The starting design is an antibody Fv set against the Rho-binding antiterminator of an unclassified Glaciecola.

Target: MITCKAHDYLEIACMYRLRVRLYMLNGDLIEGLALDTTRTVDNQEAILLERDHDPIKIALIGIESMESITHNSYFSKVDISRV

Starting design: VH: QVQLQQPGTDLVKPGASVKLSCKASGYTSTDPPVHWVKQRPGQGLEWIGNIISFIGLVNQNEKFKNKATLTVDKSSSTAYMHLSSLTSEDSAVYYCAIIDDDNSYWGQGTTLTVSS VL: DIVMTQSQKFMSTSVGDRVSVTCKASQNVDNYVAWYQQKPGQSPKALIYSASNRFSGVPDRFTGSGSGTDFTLTISDVQSEDLTEYFCEQHNVFPRTFGGGTKLEIK

The predicted pose of the binder on its target:
Amino acid sequence: MITCKAHDYLEIACMYRLRVRLYMLNGDLIEGLALDTTRTVDNQEAILLERDHDPIKIALIGIESMESITHNSYFSKVDISRV
Amino acid sequence: QVQLQQPGTDLVKPGASVKLSCKASGYTSTDPPVHWVKQRPGQGLEWIGNIISFIGLVNQNEKFKNKATLTVDKSSSTAYMHLSSLTSEDSAVYYCAIIDDDNSYWGQGTTLTVSS
Amino acid sequence: DIVMTQSQKFMSTSVGDRVSVTCKASQNVDNYVAWYQQKPGQSPKALIYSASNRFSGVPDRFTGSGSGTDFTLTISDVQSEDLTEYFCEQHNVFPRTFGGGTKLEIK
Repeated sequence: MITCKAHDYLEIACMYRLRVRLYMLNGDLIEGLALDTTRTVDNQEAILLERDHDPIKIALIGIESMESITHNSYFSKVDISRV
Repeated sequence: QVQLQQPGTDLVKPGASVKLSCKASGYTSTDPPVHWVKQRPGQGLEWIGNIISFIGLVNQNEKFKNKATLTVDKSSSTAYMHLSSLTSEDSAVYYCAIIDDDNSYWGQGTTLTVSS
Repeated sequence: DIVMTQSQKFMSTSVGDRVSVTCKASQNVDNYVAWYQQKPGQSPKALIYSASNRFSGVPDRFTGSGSGTDFTLTISDVQSEDLTEYFCEQHNVFPRTFGGGTKLEIK
């Protein structure tokens, strides 16, 4: 279940081009530059990350938490979805 | 840069409400978060919450969810904290602060006294 | 909520000494700890963010270190104006939480 504030923090990350680390529910870590909010081909809400000039869409429902590697005044680590 | 102005004191009766102000200069449409912090005499600092005005996002300490309400009037560049159902436990200095990448800006604090 | 513990409320030191103020988090906060200075009758002032990064204008005699749960603010060559109170704060997750404070006093 996507948290009520998740979209706001994803918007902040994309607006300021923050480099983020996504803690995935499956245990994986994904890092990249936050580019935009978008949707997957299966119409799930997603964030677009840039990884070595290779953008990737990550479905929000698969993200447990987002950490900003880029220092900023808004957040360090926030929940995106929970069981 | 940013400067924060708070009234120095406020005296209120138990059970009443109060609206504390924090006037910012240098504030823009992409303003950084405004934090609110409580400090009782001889005790530490307690984070109440913050507000990010450009998207209307409030992050609030659950301890204060029925006590404090954070708002911003963008036209006057003034942040507000409304405290309700005041008791002697609410007597404290209340600070507003903006902490950006390089600097922290703190108001001088409002000393709130709740007395019968 | 993450509890930040400063086990020493008071510490004695002398001008010119080196002193270390410690702070322990109740769970891992990575490096997301800040340090604040507060002089009597004044608002807090931020010194350090993310464990070791100084805010602009903070003298280099203030150094922060640590990660995980154990954090330290070290003051080298203590000056008389440094004899005041210091708070740690975690900014890893909401709510942000402060330590109880450590007051440095003249020995």

Numbering runs sequentially along each chain. The heavy chain's CDR-H2 lies against a helical face bearing target K5, D8, Y9, I12 and M15, and joins heavy P33 around Y74 in a target loop. Heavy D101 and light Y49 meet target H71, while the light chain's CDR-L1 and CDR-L3 hydrogen-bond to target E67, S68, S76 and K77.

Every structure and binding effect described here is computed, not measured. Each variant is compared with the template, the best design up to that point.

## Variant 1: light 91 and 94

Light H91Q with light F94L makes the modelled interaction far weaker. In CDR-L3, H91 hydrogen-bonds to target S76 through backbone and side chain, and F94 rests against target Y9. Both swaps remove a ring, and the variant has no reliable placement, so their effects cannot be separated.

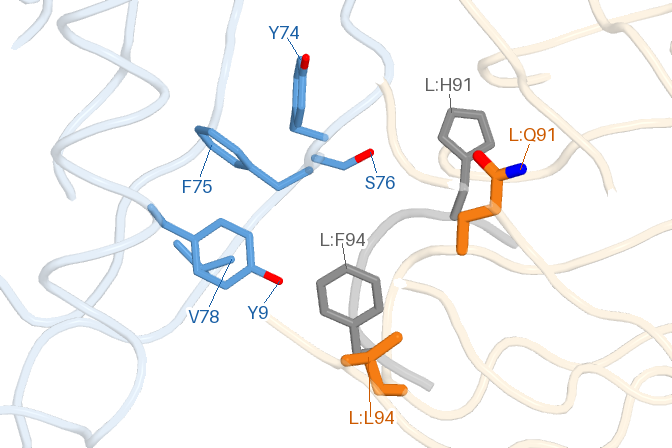
Light H91Q and F94L near target Y9 and S76, with old side chains gray, new ones orange and target residues blue. These views use one predicted model apiece and draw its polar contacts as dashes; the text counts only contacts that most of the models share.

## Variant 2: heavy 101 and light 92

Heavy D101N and light N92L are predicted to stabilize the complex. In CDR-H3, asparagine keeps the contact with target H71 while shedding a charge. Leucine retains the backbone hydrogen bond to target K77 and adds packing, plausibly along the lysine's hydrocarbon stem. Both swaps enter the template.

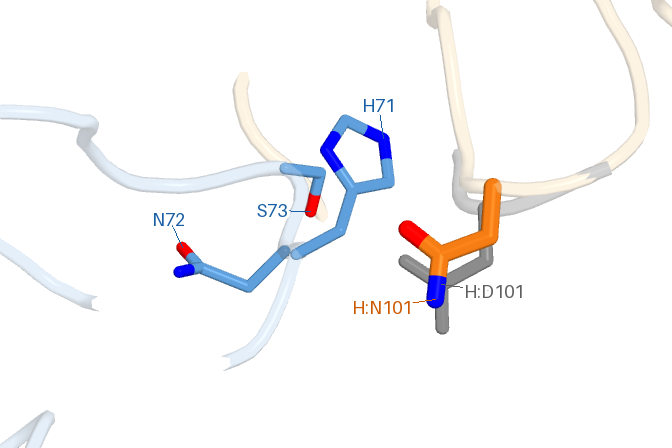
Heavy D101N beside target H71, N72 and S73.

## Variant 3: heavy 58 and 99

With heavy V58I and heavy I99Y, the design is less likely to bind, by the model. Position 58 still bonds to target K5 through its backbone, and tyrosine at 99 only grazes target S73, as isoleucine did. Heavy N101 loses target H71, perhaps because the added bulk shifts CDR-H3.

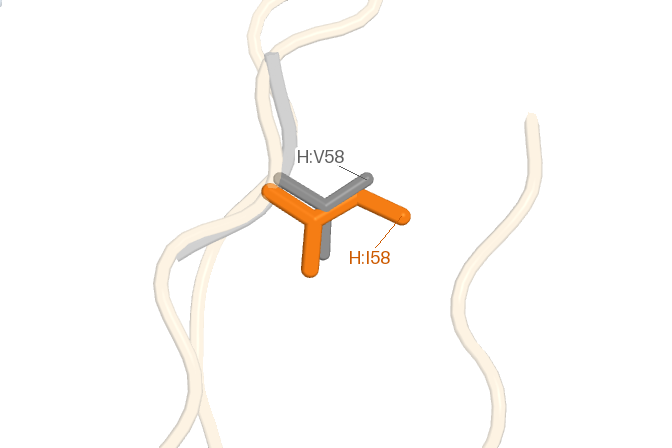
Heavy V58I, with no target residue close enough to draw.

## Variant 4: heavy 33 and 57, light 94

Heavy P33R, heavy L57A and light F94V together are predicted to destabilize the complex severely. P33 in CDR-H1 sits against target S73 and Y74, L57 covers target K5, D8 and Y9, and F94 also meets Y9. One compact residue becomes long and charged while two nonpolar ones shrink, and no dependable pose remains to show which matters.

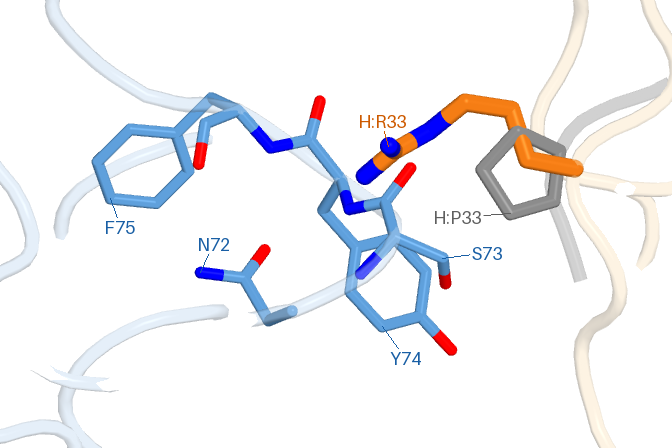
Heavy P33R near target S73 and Y74, laid onto the earlier design's pose.

## Variant 5: heavy 55 and light 96

Heavy I55K and light R96Y make the modelled interaction stronger. Isoleucine lay against target D8, E11 and I12; lysine forms salt bridges with D8 and E11, suiting this acidic patch, and heavy F54 gains contact with I12. Tyrosine at 96 brushes target Y74, F75 and S76, where arginine had no lasting contact. The template takes both swaps.

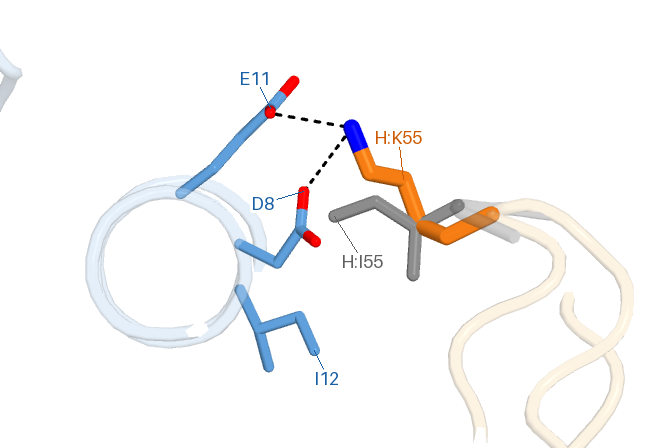
Heavy I55K beside target D8, E11 and I12.

## Variant 6: light 92 and 96

Light L92S and light Y96R leave the design much less likely to bind, by the model. Serine keeps the backbone bond to target K77 but loses the packing, and arginine again finds no stable partner. A new salt bridge from light D30 to K77 apparently cannot compensate.

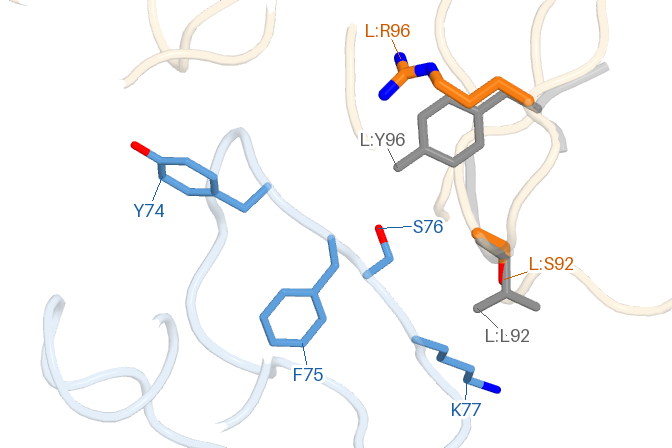
Light L92S and Y96R near target Y74, F75, S76 and K77.

## Variant 7: heavy 33 and light 96

The modelled interaction gets much weaker with heavy P33I and light Y96D. Both original residues border target Y74. Isoleucine gives up proline's compact, rigid ring, and aspartate would bring charge to a partly aromatic surface. Either could be costly, but the pose is too uncertain to tell.

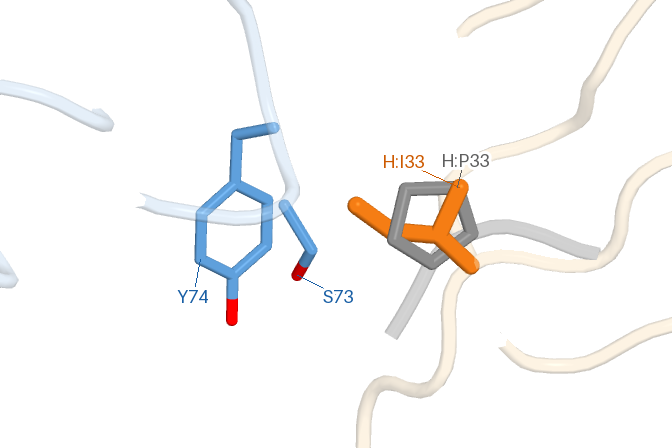
Heavy P33I beside target S73 and Y74.

## Variant 8: light 32 and 92

Light Y32G with light L92V is predicted to destabilize the complex greatly. Y32 in CDR-L1 hydrogen-bonds to target E67 and lies against E67 and S76, all of which glycine forfeits. Valine keeps only the backbone bond to target K77, and light F94 loses target F75, thinning the light chain's share of the interface.

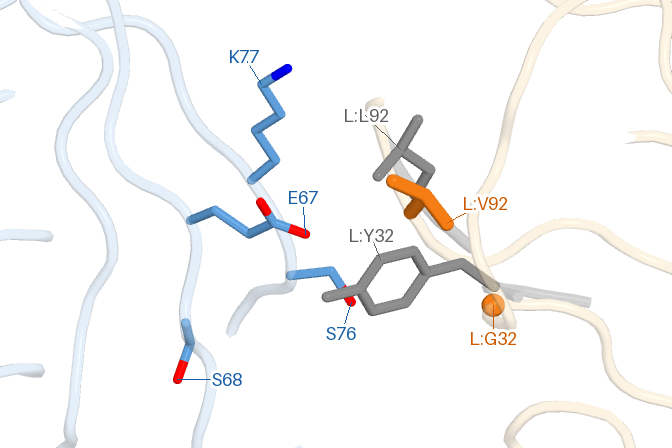
Light Y32G and L92V near target E67, S68, S76 and K77.

## Variant 9: heavy 31, 57 and 59

Heavy D31H, L57S and N59Q make the design more likely to bind, by the model. Serine trades leucine's broad contact for a hydrogen bond and close fit with target D8. The longer glutamine keeps the hydrogen bond to target Y9 and also leans against it. Histidine, like aspartate, only skims target Y74.

Nearby, heavy I52 gains Y9 and heavy P32 replaces P33 against target S73, while heavy F54 loses target I12 and heavy K55 its salt bridge to D8. Better polar matching along the helix may explain the gain, and all three swaps join the template.

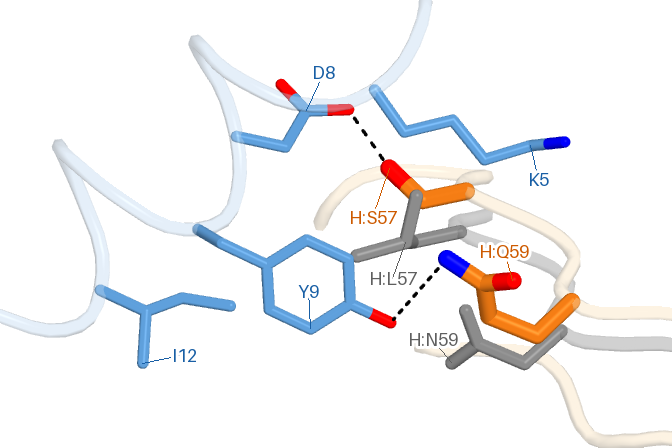
Heavy L57S and N59Q beside target K5, D8, Y9 and I12.

## Variant 10: light 32 and 96

Pairing light Y32F with light Y96R weakens the modelled interaction sharply. Phenylalanine still meets target S76 but, lacking the hydroxyl, loses target E67. Arginine gives up the faint contact with the target loop. Since Y96R also featured in variant 6, the hydroxyl cannot be assigned the whole cost.

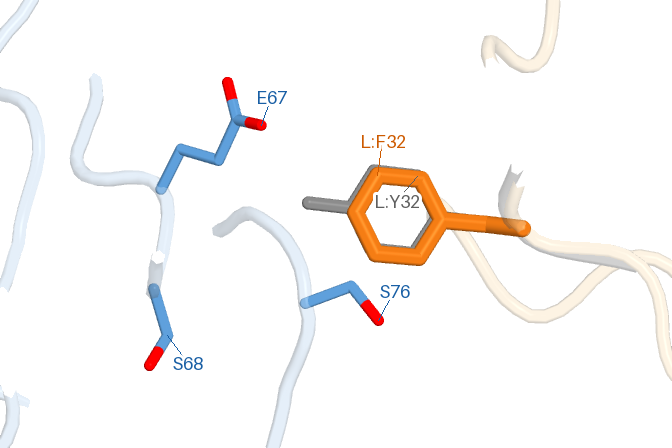
Light Y32F beside target E67, S68 and S76.

## Variant 11: heavy 59 and light 92

Heavy Q59D and light L92S leave the modelled interaction essentially unchanged. Aspartate preserves the contacts with target Y9 and adds a salt bridge to target K5. Serine again loses the packing against target K77, as light D30 pairs with that lysine and heavy P33 regains target S73. Gains and losses may cancel, or L92S may cost little, which would implicate Y96R in variant 6. The template keeps Q59 and L92.

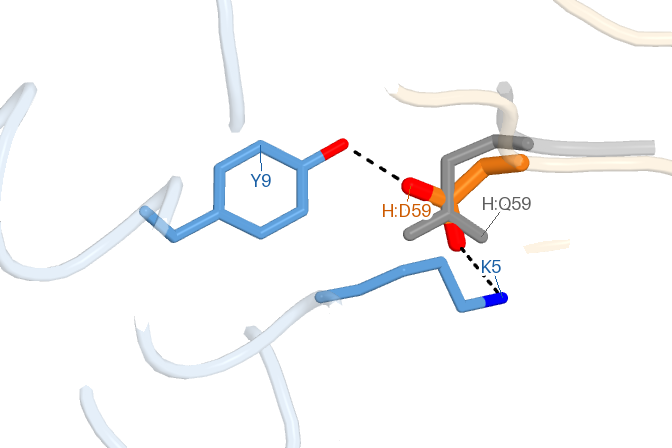
Heavy Q59D beside target K5 and Y9.

## Variant 12: heavy 32 and light 92

Heavy P32V and light L92S make binding far less likely, by the model. The residues they replace touch target S73 and K77 respectively, and the variant cannot be placed reliably. Because L92S was tolerated in variant 11, albeit with another partner, suspicion falls on losing a proline that may shape CDR-H1.

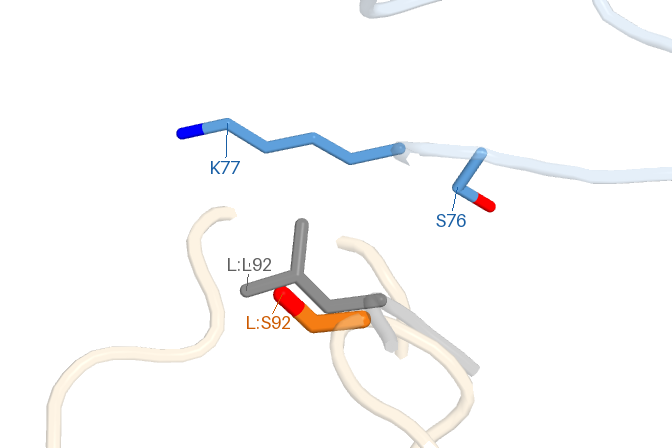
Light L92S near target S76 and K77, laid onto the earlier design's pose.

## Variant 13: heavy 58 and light 96

Heavy V58F with light Y96G is predicted to destabilize the complex markedly. The backbone bond from 58 to target K5 survives, while glycine loses the glancing contact with target Y74, F75 and S76. So small a change in contacts does not explain the result; Y96 may also support the surrounding binder loops.

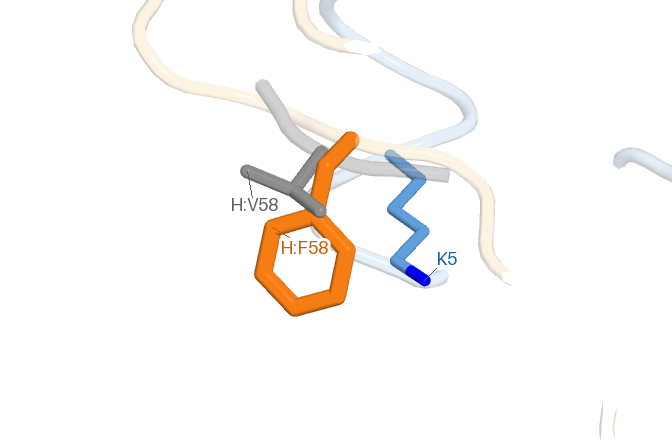
Heavy V58F near target K5.

## Variant 14: heavy 101 and light 32

After heavy N101S and light Y32T, the modelled interaction is far weaker. Serine leaves target H71 and merely brushes target S73. Threonine, though it has a hydroxyl, seems too short to reach target E67 and hardly meets S76. Light L92 also loses its packing with target K77, and a new backbone bond from heavy I99 to S73 does not offset these losses.

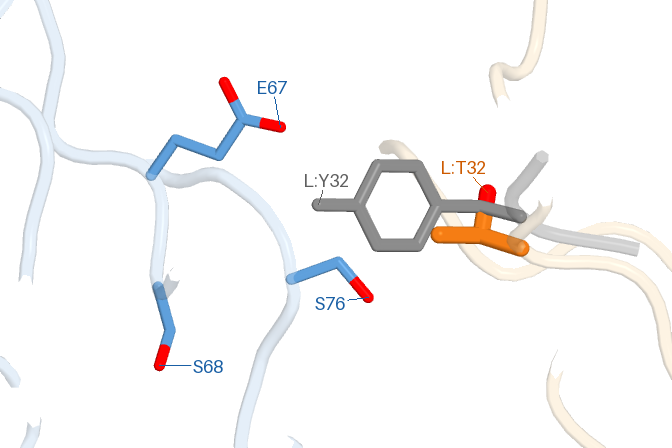
Light Y32T near target E67, S68 and S76.

## Variant 15: light 32 and 93

Light Y32L and V93I lower the modelled likelihood of binding. Leucine cannot hydrogen-bond to target E67 and only grazes S76, while position 93 stays marginal to target K77. Heavy N101 and light L92 lose their packing with target H71 and K77, suggesting a loosening beyond the swapped sites.

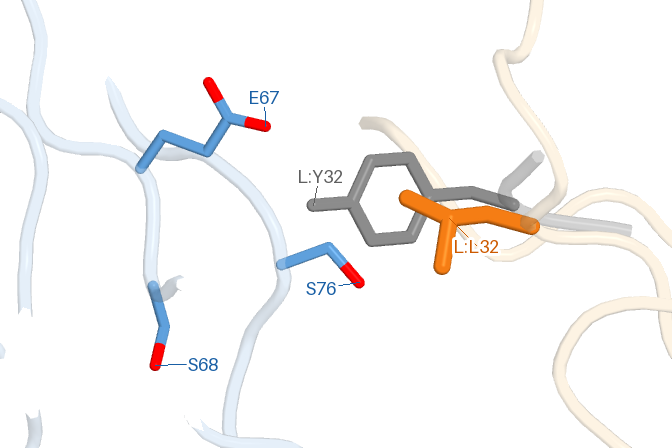
Light Y32L near target E67, S68 and S76.

## Variant 16: heavy 58 and light 49

Heavy V58R and light Y49D are predicted to destabilize the complex. Position 58 again keeps its backbone bond to target K5. At framework position 49, a hydrogen bond replaces ring packing against target H71, and heavy N101 bonds to H71's backbone. However, heavy Q59 loses its packing with target Y9, and light F94 loses target V78. The new bonds may be worth less than the lost surface contact.

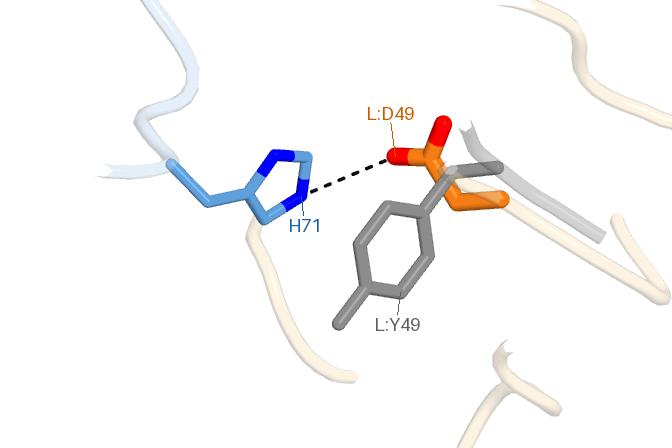
Light Y49D beside target H71.

## Variant 17: heavy 52 and light 96

With heavy I52V and light Y96V, the modelled interaction gets much weaker. I52 spans target Y9, I12 and Y74, linking helix and loop, and Y96 borders that loop. Valine would fill less space at either site, though without a trustworthy pose this remains conjecture.

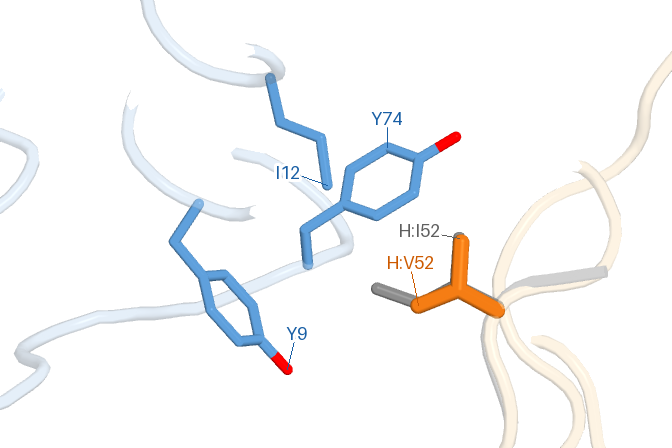
Heavy I52V near target Y9, I12 and Y74, laid onto the earlier design's pose.

## What the target wants

The best design is variant 9, predicted to bind far more strongly than the start. It carries heavy D31H, I55K, L57S, N59Q and D101N, with light N92L and R96Y.

Final design: VH: QVQLQQPGTDLVKPGASVKLSCKASGYTSTHPPVHWVKQRPGQGLEWIGNIISFKGSVQQNEKFKNKATLTVDKSSSTAYMHLSSLTSEDSAVYYCAIIDNDNSYWGQGTTLTVSS VL: DIVMTQSQKFMSTSVGDRVSVTCKASQNVDNYVAWYQQKPGQSPKALIYSASNRFSGVPDRFTGSGSGTDFTLTISDVQSEDLTEYFCEQHLVFPYTFGGGTKLEIK

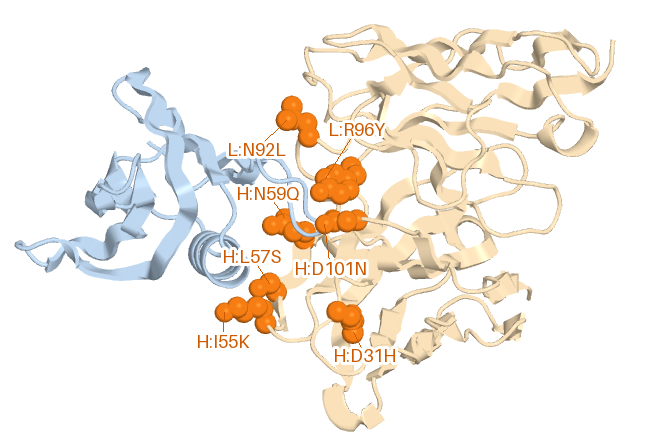
The final complex, with the target pale blue, the binder pale orange and side chains that differ from the start as orange spheres.

Along the target helix, the predictions favor matched polar groups: lysine at heavy 55 for E11, serine at heavy 57 for D8, and glutamine or possibly aspartate at heavy 59 for Y9. They favor keeping nonpolar cover over target Y9, I12, M15 and the loop around Y74, supplied by heavy P32, P33, I52 and F54 and light F94.

Elsewhere they favor tyrosine at light 32, with the reach and hydroxyl for target E67, histidine at light 91 for target S76, and heavy N101 with light Y49 around target H71. Light 92 holds target K77 through its backbone, with leucine's packing useful but perhaps replaceable. Tyrosine is preferred at light 96 despite its faint contact.

The changes to avoid are replacing light Y32, Y96 or the CDR-H1 prolines, shrinking light F94, and enlarging heavy V58, whose bond to the target needs only its backbone. Swaps were always made in combination, so each of these preferences is an inference.